# Covering an exposed sheet on the arginine repressor

How does a small protein grip a patch of greasy side chains that has bare backbone along one edge and acidic groups nearby? That was the problem posed by this site on the arginine repressor from Planctomycetota. Nothing here was measured: the structures and outcomes all came from computation.

The target sequence: MGSATRRRELIAAMLEHHGAASQAELRDLLAEHGISATQATISRDLRELGASKGPGGYFLPRIDVSGHSSQASEKSLRQVLETYVVSAEPAGNLLVLKTGPGQAQVVALEFDRHPQDGVVGVIAGDDTIFLAMTSVRAAIDLAGKLRTLAKLTSIGGAA

The starting minibinder, 86 residues long: SNVPPLSFRTMAGMLLSLRRHSSRFGAKHLEALIAFFKSYVEENAELYSEEEREILAKYLEELELLAEVQASLERIERRKGGRRSQ

Here is the predicted structure of the unmutated complex.
């Protein structure tokens, strides 16, 4: 009885935290928590939760709405940030992102496709991206958001 | 500040990226970015060879012209945009 409830809670938490997820990702999460579930079971859970399918996988529709699906957009941006971004630091009204060599353009493209609040524009070099922000506060706020999306842990105080 | 060292390859790419997307920034932000990059190159000249600095200076001069054009277009837009409706 608690197994199905716990399974759905984990699925919902993953979708909320990551914005969107594939069934394979959900299965991997469940397995790490000792839960073995078939594709059919996961599909039923997603239906019960009211999840929709988008290009980035399954997501939970938000109450406030409209425009592009904001959760699907955030999933795509999250994947790119996790994969390529190694740091995000404000510098005045710039937010500076570092990537590996040659990887800045793929990250910058996602910001062009998925505008973030407070971004005036995006400039990318080989391994560095500048997000020109409307204010110093906007740069600080977005840095916090992007560090979270990219899983740039500062647990233990490191940046 | 928190700006890391920018190699020539990174800096050149950033100036070319700014040129490509200059109309998205508005003239004021474009001017501020140009000023920032000019100061950065001057203050960090040791990161670049003399030839590289000459290339960066040329890119910055071209961006200054684009900033002048953008500012002109914004003035034109303001004259027209204030009349759109009552």

The target's strands supplied the patch, including Leu94, Val96, Val120, Ile123 and Phe130, while its Asp112, Asp126 and Asp127 supplied negative charge. The binder met them with an opening loop and its first two helices. A script chose swaps in the binder, each time starting from the best design so far, the current lead.

## Proline in place of Leu6, phenylalanine in place of Met14

The binder's loop residue Leu6 rested on target Thr128, and Met14, in the first helix, lay across target Ile123, Thr128 and Phe130. In this variant, predicted recognition of the target was poorer. No reliable pose emerged. Proline may have constrained the loop, or a rigid ring may have fitted badly where methionine could bend.

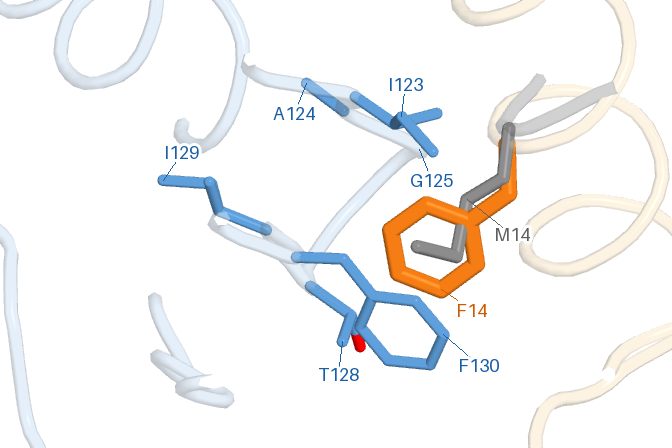
Phenylalanine (orange) in place of Met14 (gray), laid onto the earlier pose, with target residues including Ile123, Thr128 and Phe130 in blue. The close-ups each come from a single predicted structure, whose polar contacts are dashed; only those that persist from model to model count as bonds in the text.

## Alanine in place of Leu6, tyrosine in place of Phe25

Leu6 touched target Thr128, while Phe25, in the first helix, covered target Val120, Gly121, Ile123 and Ala132. The thing to know about this pair is that it left the predicted interaction about as strong as before, and the lead stayed. Yet the binder moved, and neither new residue made steady contact. Its Phe8 found target Leu109, and its Arg9 reached target Ala108 and Asp112, perhaps making up for the losses.

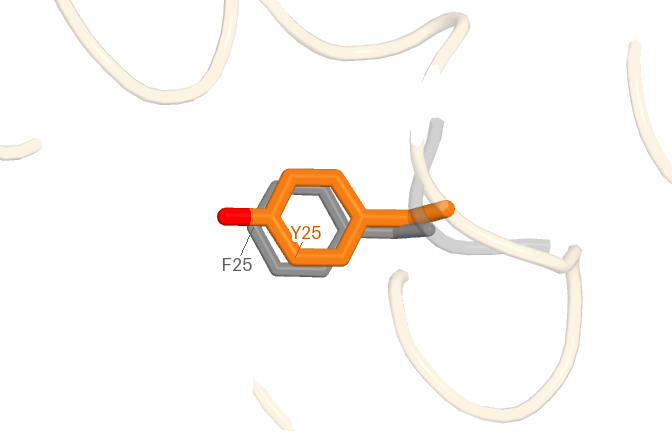
Tyrosine in place of Phe25, with the old binder laid onto the new pose and no target residue near enough to draw.

## Histidine in place of Arg24, proline in place of Leu33

Arg24, in the first helix, formed a salt bridge with target Asp112, and Leu33, in the second, grazed target Leu94. Had these swaps been adopted, the target would have been held more weakly, by prediction. The binder could not be placed with confidence. Either losing the charge or putting proline inside a helix could have been responsible.

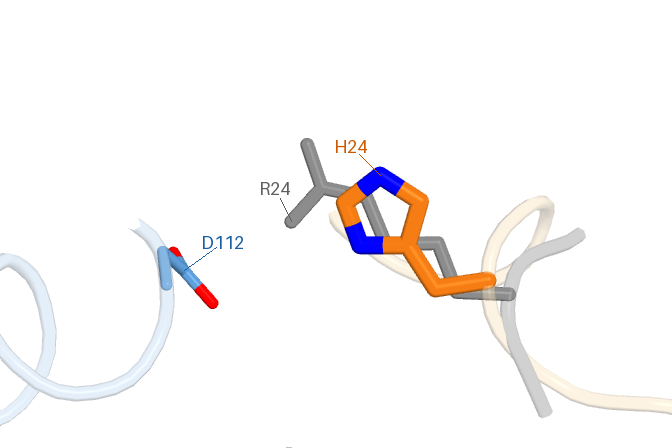
Histidine in place of Arg24, overlaid on the earlier pose beside target Asp112.

## Isoleucine in place of Leu33, tyrosine in place of Phe36

In the second helix, Leu33 skimmed target Leu94, and Phe36 pressed against target Leu94 and Phe130. As a result of these swaps, predicted affinity was lost. The pose became uncertain, possibly because a hydroxyl met a greasy surface, or because isoleucine suited the helix less well.

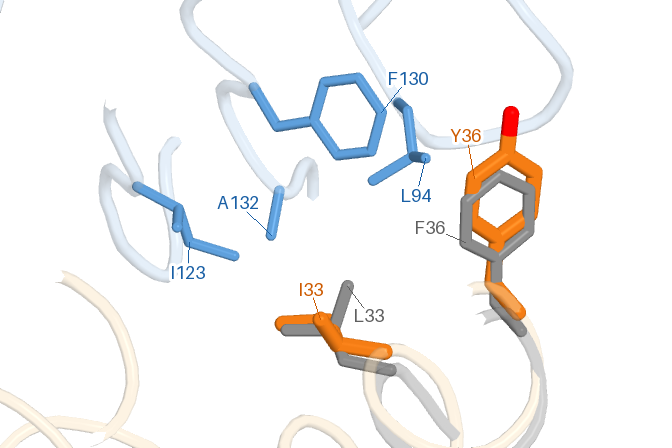
Tyrosine in place of Phe36 and isoleucine in place of Leu33, on the earlier pose with target Leu94, Ile123, Phe130 and Ala132.

## Alanine in place of Ser72, threonine in place of Leu73

Both residues sat in the binder's third helix, without lasting target contact. In this variant, the binder's modelled hold was stronger, and it became the current lead. Neither replacement engaged the target, so the contacts did not explain the gain.

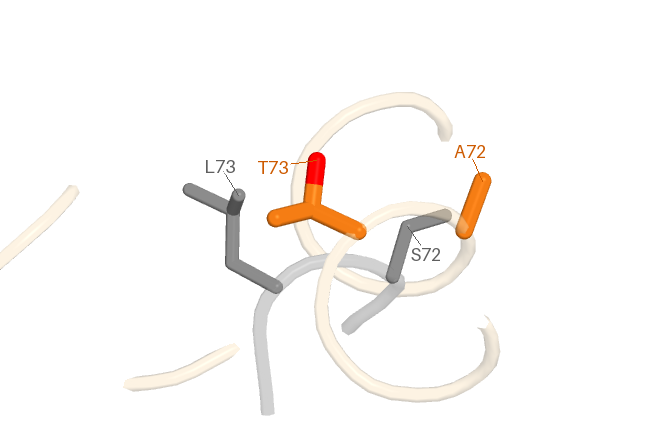
Alanine in place of Ser72 and threonine in place of Leu73, with no target residue close enough to show.

## Glutamine in place of Pro4

Pro4, in the opening loop, leaned on target Val96. Modelled in complex with the target, this variant seemed a far weaker binder. It had no dependable pose. Proline probably offered both a compact nonpolar contact and a stiffened backbone, and glutamine would supply neither.

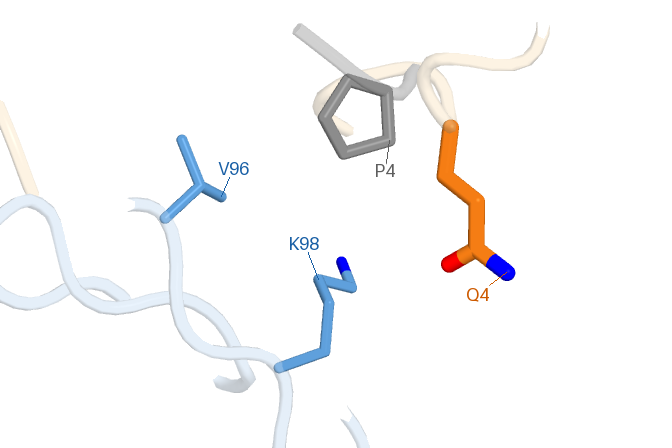
Glutamine in place of Pro4, set on the earlier pose near target Val96 and Lys98.

## Lysine in place of Leu18, leucine in place of Phe25

These first-helix residues both touched target Ile123, and Phe25 also reached target Val120 and Gly121. Predicted recognition was much poorer in this variant. No convincing complex formed. Burying lysine's charge was a plausible cause, though losing the ring could have contributed.

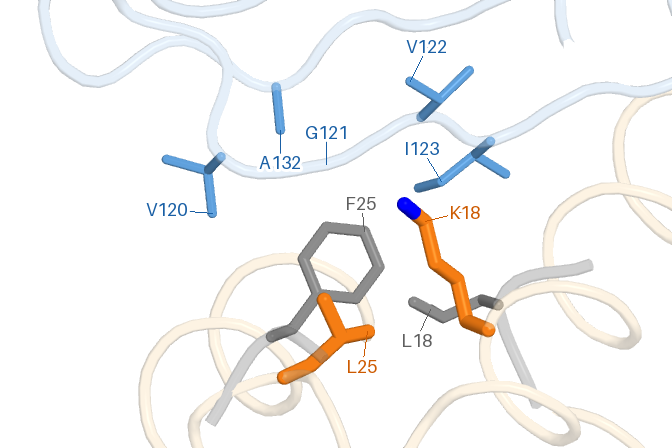
Lysine in place of Leu18 and leucine in place of Phe25, on the earlier pose with target Val120 through Ile123 and Ala132.

## Serine in place of Asn2, glutamate in place of Tyr59

Asn2, in the loop, lay against target Ala91, while Tyr59, in the third helix, had no steady partner on the target. This pair strengthened the predicted interaction and was carried into the current lead. Neither new side chain made lasting contact. Binder Phe25 regained target Ala132 and binder Leu33 left target Ile123, suggesting a small resettling, but the cause remained unclear.

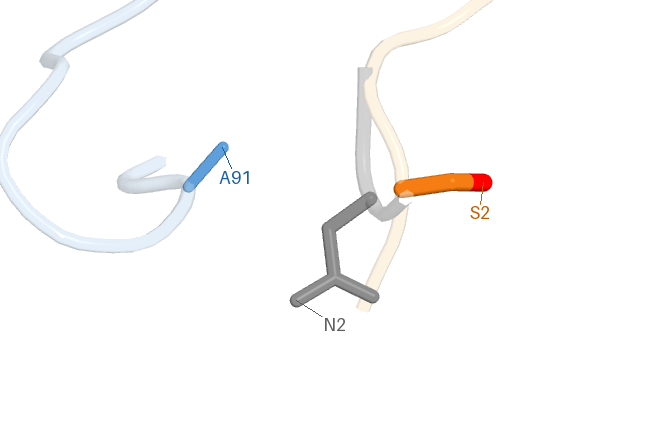
Serine in place of Asn2, shown with target Ala91.

## Glutamate in place of Ser17, methionine in place of Phe37

Ser17, in the first helix, touched target Ile123 and hydrogen-bonded to the backbone of target Ala124. Phe37, in the second, covered target Ile123 and Phe130. With these swaps, the target was expected to be held far more weakly. The pose was unresolved. Glutamate may have crowded the strand, and methionine may have covered the patch less fully.

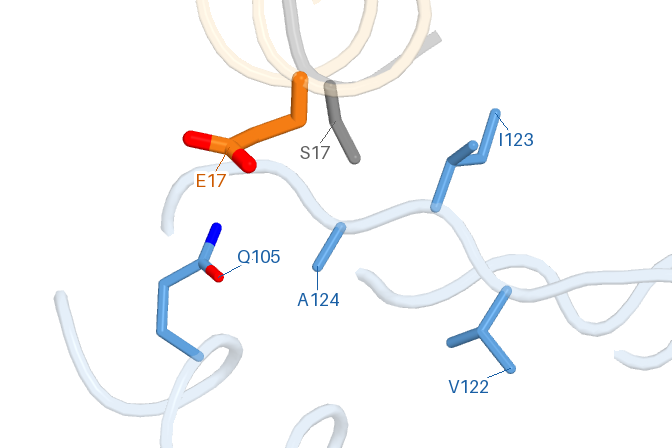
Glutamate in place of Ser17, overlaid on the earlier pose with target Gln105, Val122, Ile123 and Ala124.

## Tyrosine in place of Thr10 and of Phe36

Thr10, in the first helix, met target Gly125 and hydrogen-bonded to target Asp127, while Phe36 lay on target Leu94 and Phe130. As a result of the two tyrosines, much predicted affinity was lost. No trustworthy pose remained. A bulky ring may have crowded the target's loop, but tyrosine at 36 had now appeared in two weaker variants and was also suspect.

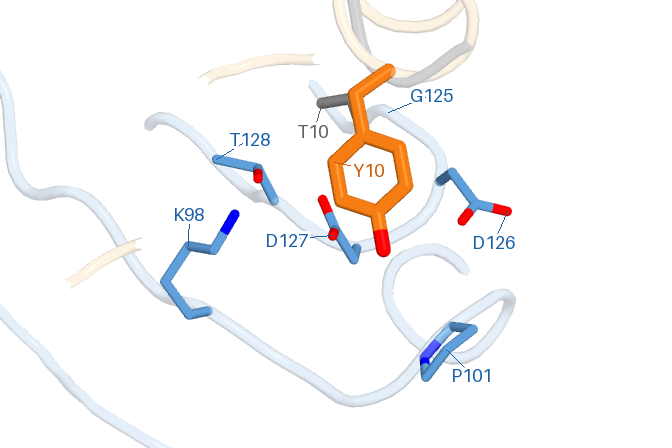
Tyrosine in place of Thr10, on the earlier pose near target Lys98, Pro101 and Gly125 through Thr128.

## Phenylalanine in place of His21

His21, in the first helix, only brushed target Val122. In this variant, the binder's computed hold was weaker. Phenylalanine made the same glancing contact, so it apparently gave up polarity without gaining any packing.

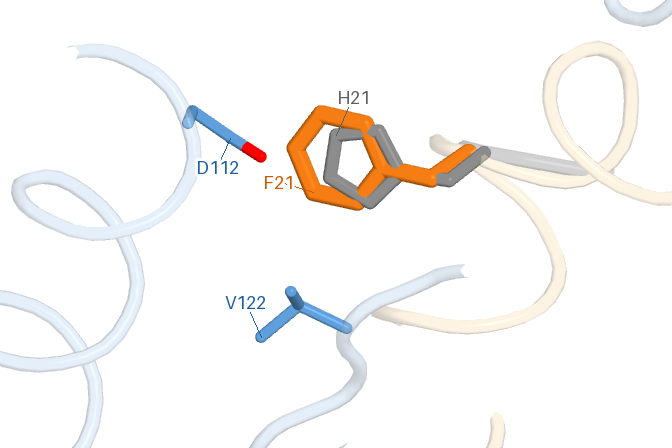
Phenylalanine in place of His21 near target Asp112 and Val122, with the old binder laid onto the new pose.

## Leucine in place of Met14, tryptophan in place of Ser17

Met14 spanned target Ile123, Thr128 and Phe130, and Ser17 sat against target Ile123 and the backbone of Ala124. The modelled variant appeared to be a much weaker binder. Its placement was unreliable. Tryptophan was probably too large for serine's niche, although branched leucine could also have fitted poorly.

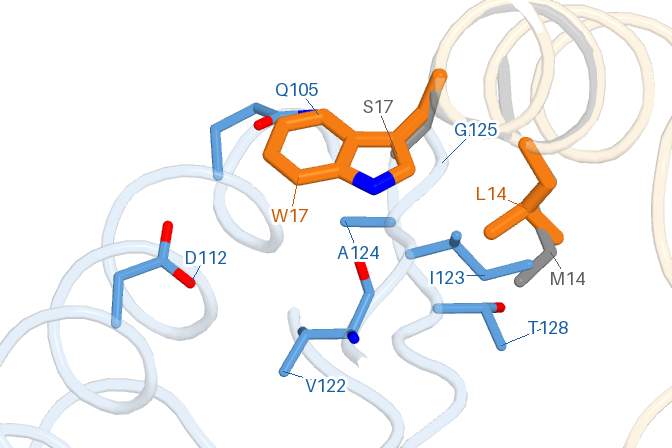
Leucine in place of Met14 and tryptophan in place of Ser17, on the earlier pose with target residues including Ile123, Ala124 and Thr128.

## Lysine in place of His21

The current lead still carried His21, with its faint touch on target Val122. In the lysine variant, predicted recognition was better, and it took over as the lead. Lys21 formed a salt bridge with target Asp112 and a hydrogen bond to the backbone of target Val122. A flexible chain with a charged tip could evidently reach partners that histidine missed and phenylalanine could not use.

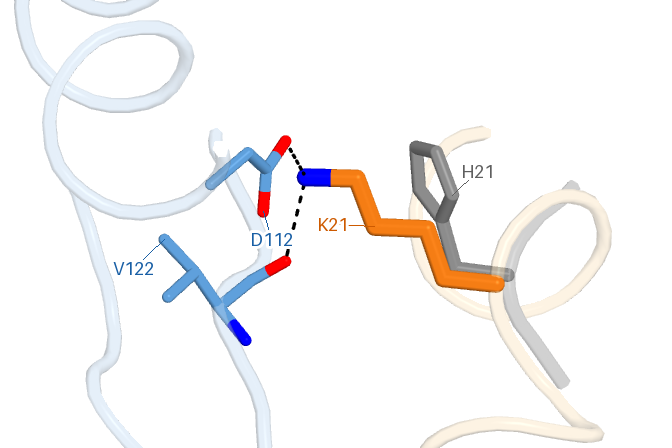
Lysine in place of His21, shown with target Asp112 and Val122.

## Arginine in place of Leu18

Leu18 nestled against target Ile123. The thing to know about this swap is that it greatly weakened the predicted interaction. As in the variant with lysine here, no credible pose emerged. This time the swap stood alone, supporting the idea that a positive charge was unwelcome over the nonpolar patch.

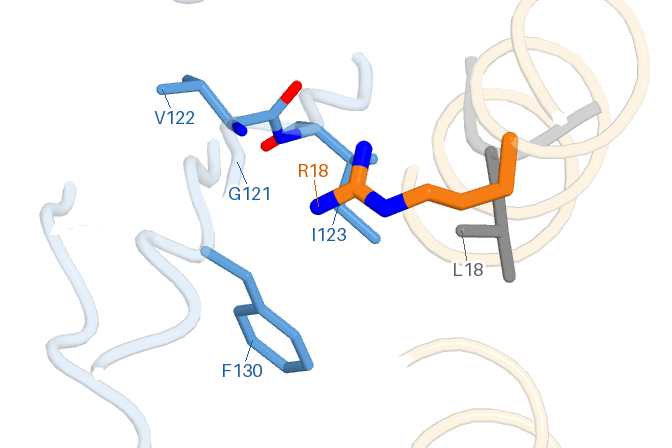
Arginine in place of Leu18, on the earlier pose with target Gly121, Val122, Ile123 and Phe130.

## Valine in place of Phe37

Phe37 bridged target Ile123 and Phe130. Had valine been adopted, the target would have been held far more weakly, according to the prediction. The binder found no definite position. Valine was likely too short to reach both partners, and it also favors helices less.

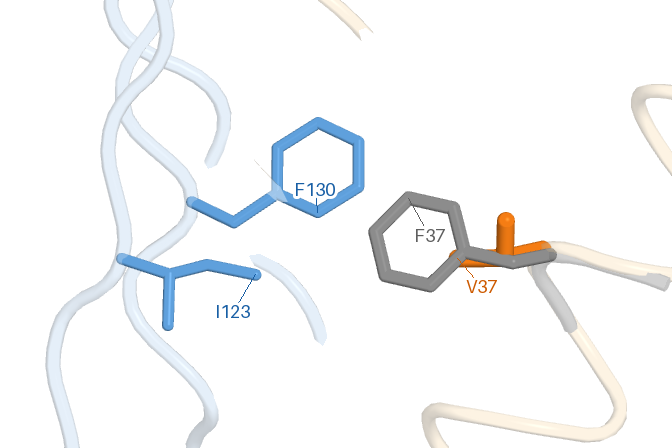
Valine in place of Phe37, overlaid on the earlier pose beside target Ile123 and Phe130.

## Phenylalanine in place of His29

His29, in the second helix, rested on target Val120. As a result of this swap, computed affinity fell sharply. Phenylalanine kept that contact, and binder Leu33 even gained one with target Leu94, so the contacts left this loss unexplained.

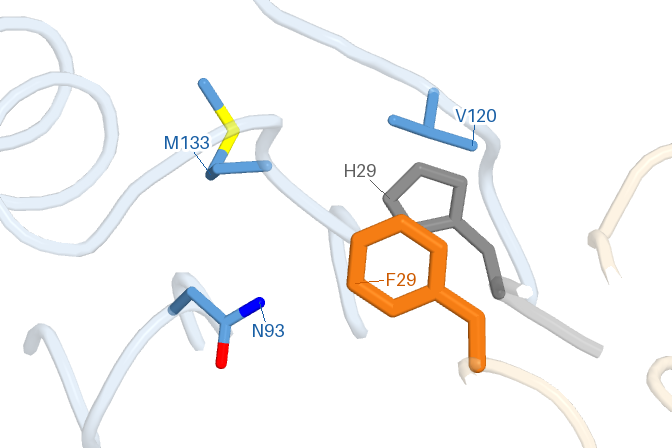
Phenylalanine in place of His29, shown with target Asn93, Val120 and Met133.

## Glutamine in place of Leu6, lysine in place of Arg9

Leu6 lay on target Thr128, and Arg9, in the first helix, formed a salt bridge with target Asp126. In this variant, the predicted hold was far weaker. Lys9 kept the bridge, and Gln6 hydrogen-bonded to target Lys98 and Thr128, but the pose shifted and binder Pro4 came off target Val96. The new polar bonds may have been a poor trade for the loop's packing.

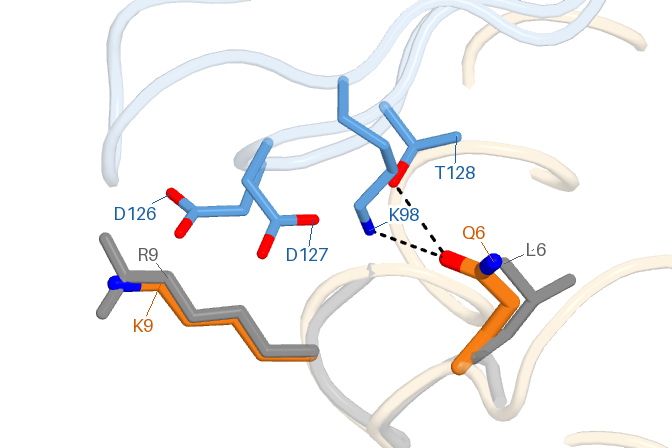
Glutamine in place of Leu6 and lysine in place of Arg9 near target Lys98 and Asp126 through Thr128, with the old binder laid onto the new pose.

## Valine in place of Phe36

Phe36 covered target Leu94 and Phe130. Modelled with the target, this variant seemed a weaker binder. Val36 scarcely reached Leu94 and no longer met Phe130, suggesting that the position needed a larger nonpolar side chain.

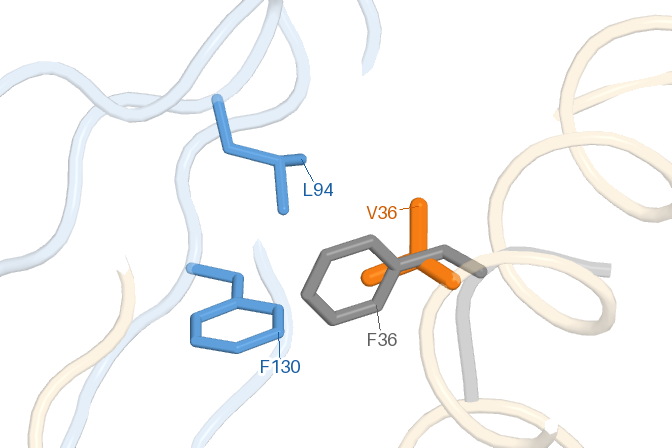
Valine in place of Phe36, shown with target Leu94 and Phe130.

## The swaps taken together

The best design carried serine in place of Asn2, lysine in place of His21, glutamate in place of Tyr59, alanine in place of Ser72 and threonine in place of Leu73. It was predicted to bind far better than the start, with a confidently modelled interface.

Its sequence: SSVPPLSFRTMAGMLLSLRRKSSRFGAKHLEALIAFFKSYVEENAELYSEEEREILAKELEELELLAEVQAATERIERRKGGRRSQ

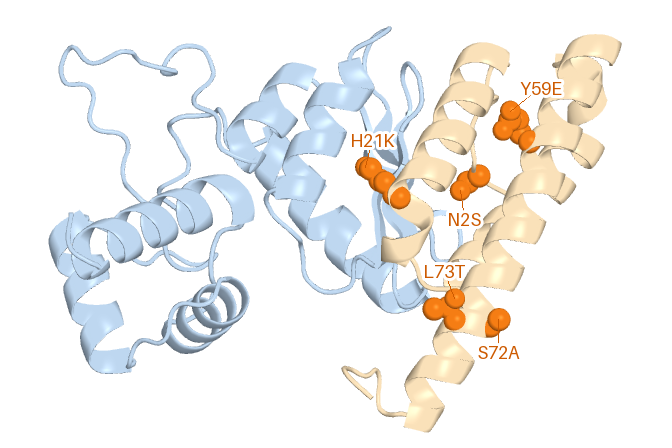
The final complex, with the target pale blue, the binder pale orange and side chains that differ from the start as orange spheres.

So what did this target want? The predictions favored a nonpolar cover over its Leu94, Ile123 and Phe130, supplied by binder Met14, Leu18, Phe36 and Phe37, with single swaps supporting the last three. Binder Phe25 extended that cover, though one shifted pose managed without it. They also favored keeping binder Pro4 against target Val96 and binder His29 against target Val120.

Around that core, the favored design had polar groups with specific partners. Binder Lys21 and Arg24 paired with target Asp112, and binder Arg9 with target Asp126. The binder's small Thr10 and Ser17 hydrogen-bonded to target Asp127 and the backbone of Ala124, respectively. Of these, only position 21 was tested alone.

The predictions argued against charge at binder position 18, short side chains at 36 and 37, phenylalanine at 21 or 29 and, less certainly, bulk at 10 and 17. They favored keeping the greasy center covered and placing positive charge at the rim, within reach of an aspartate.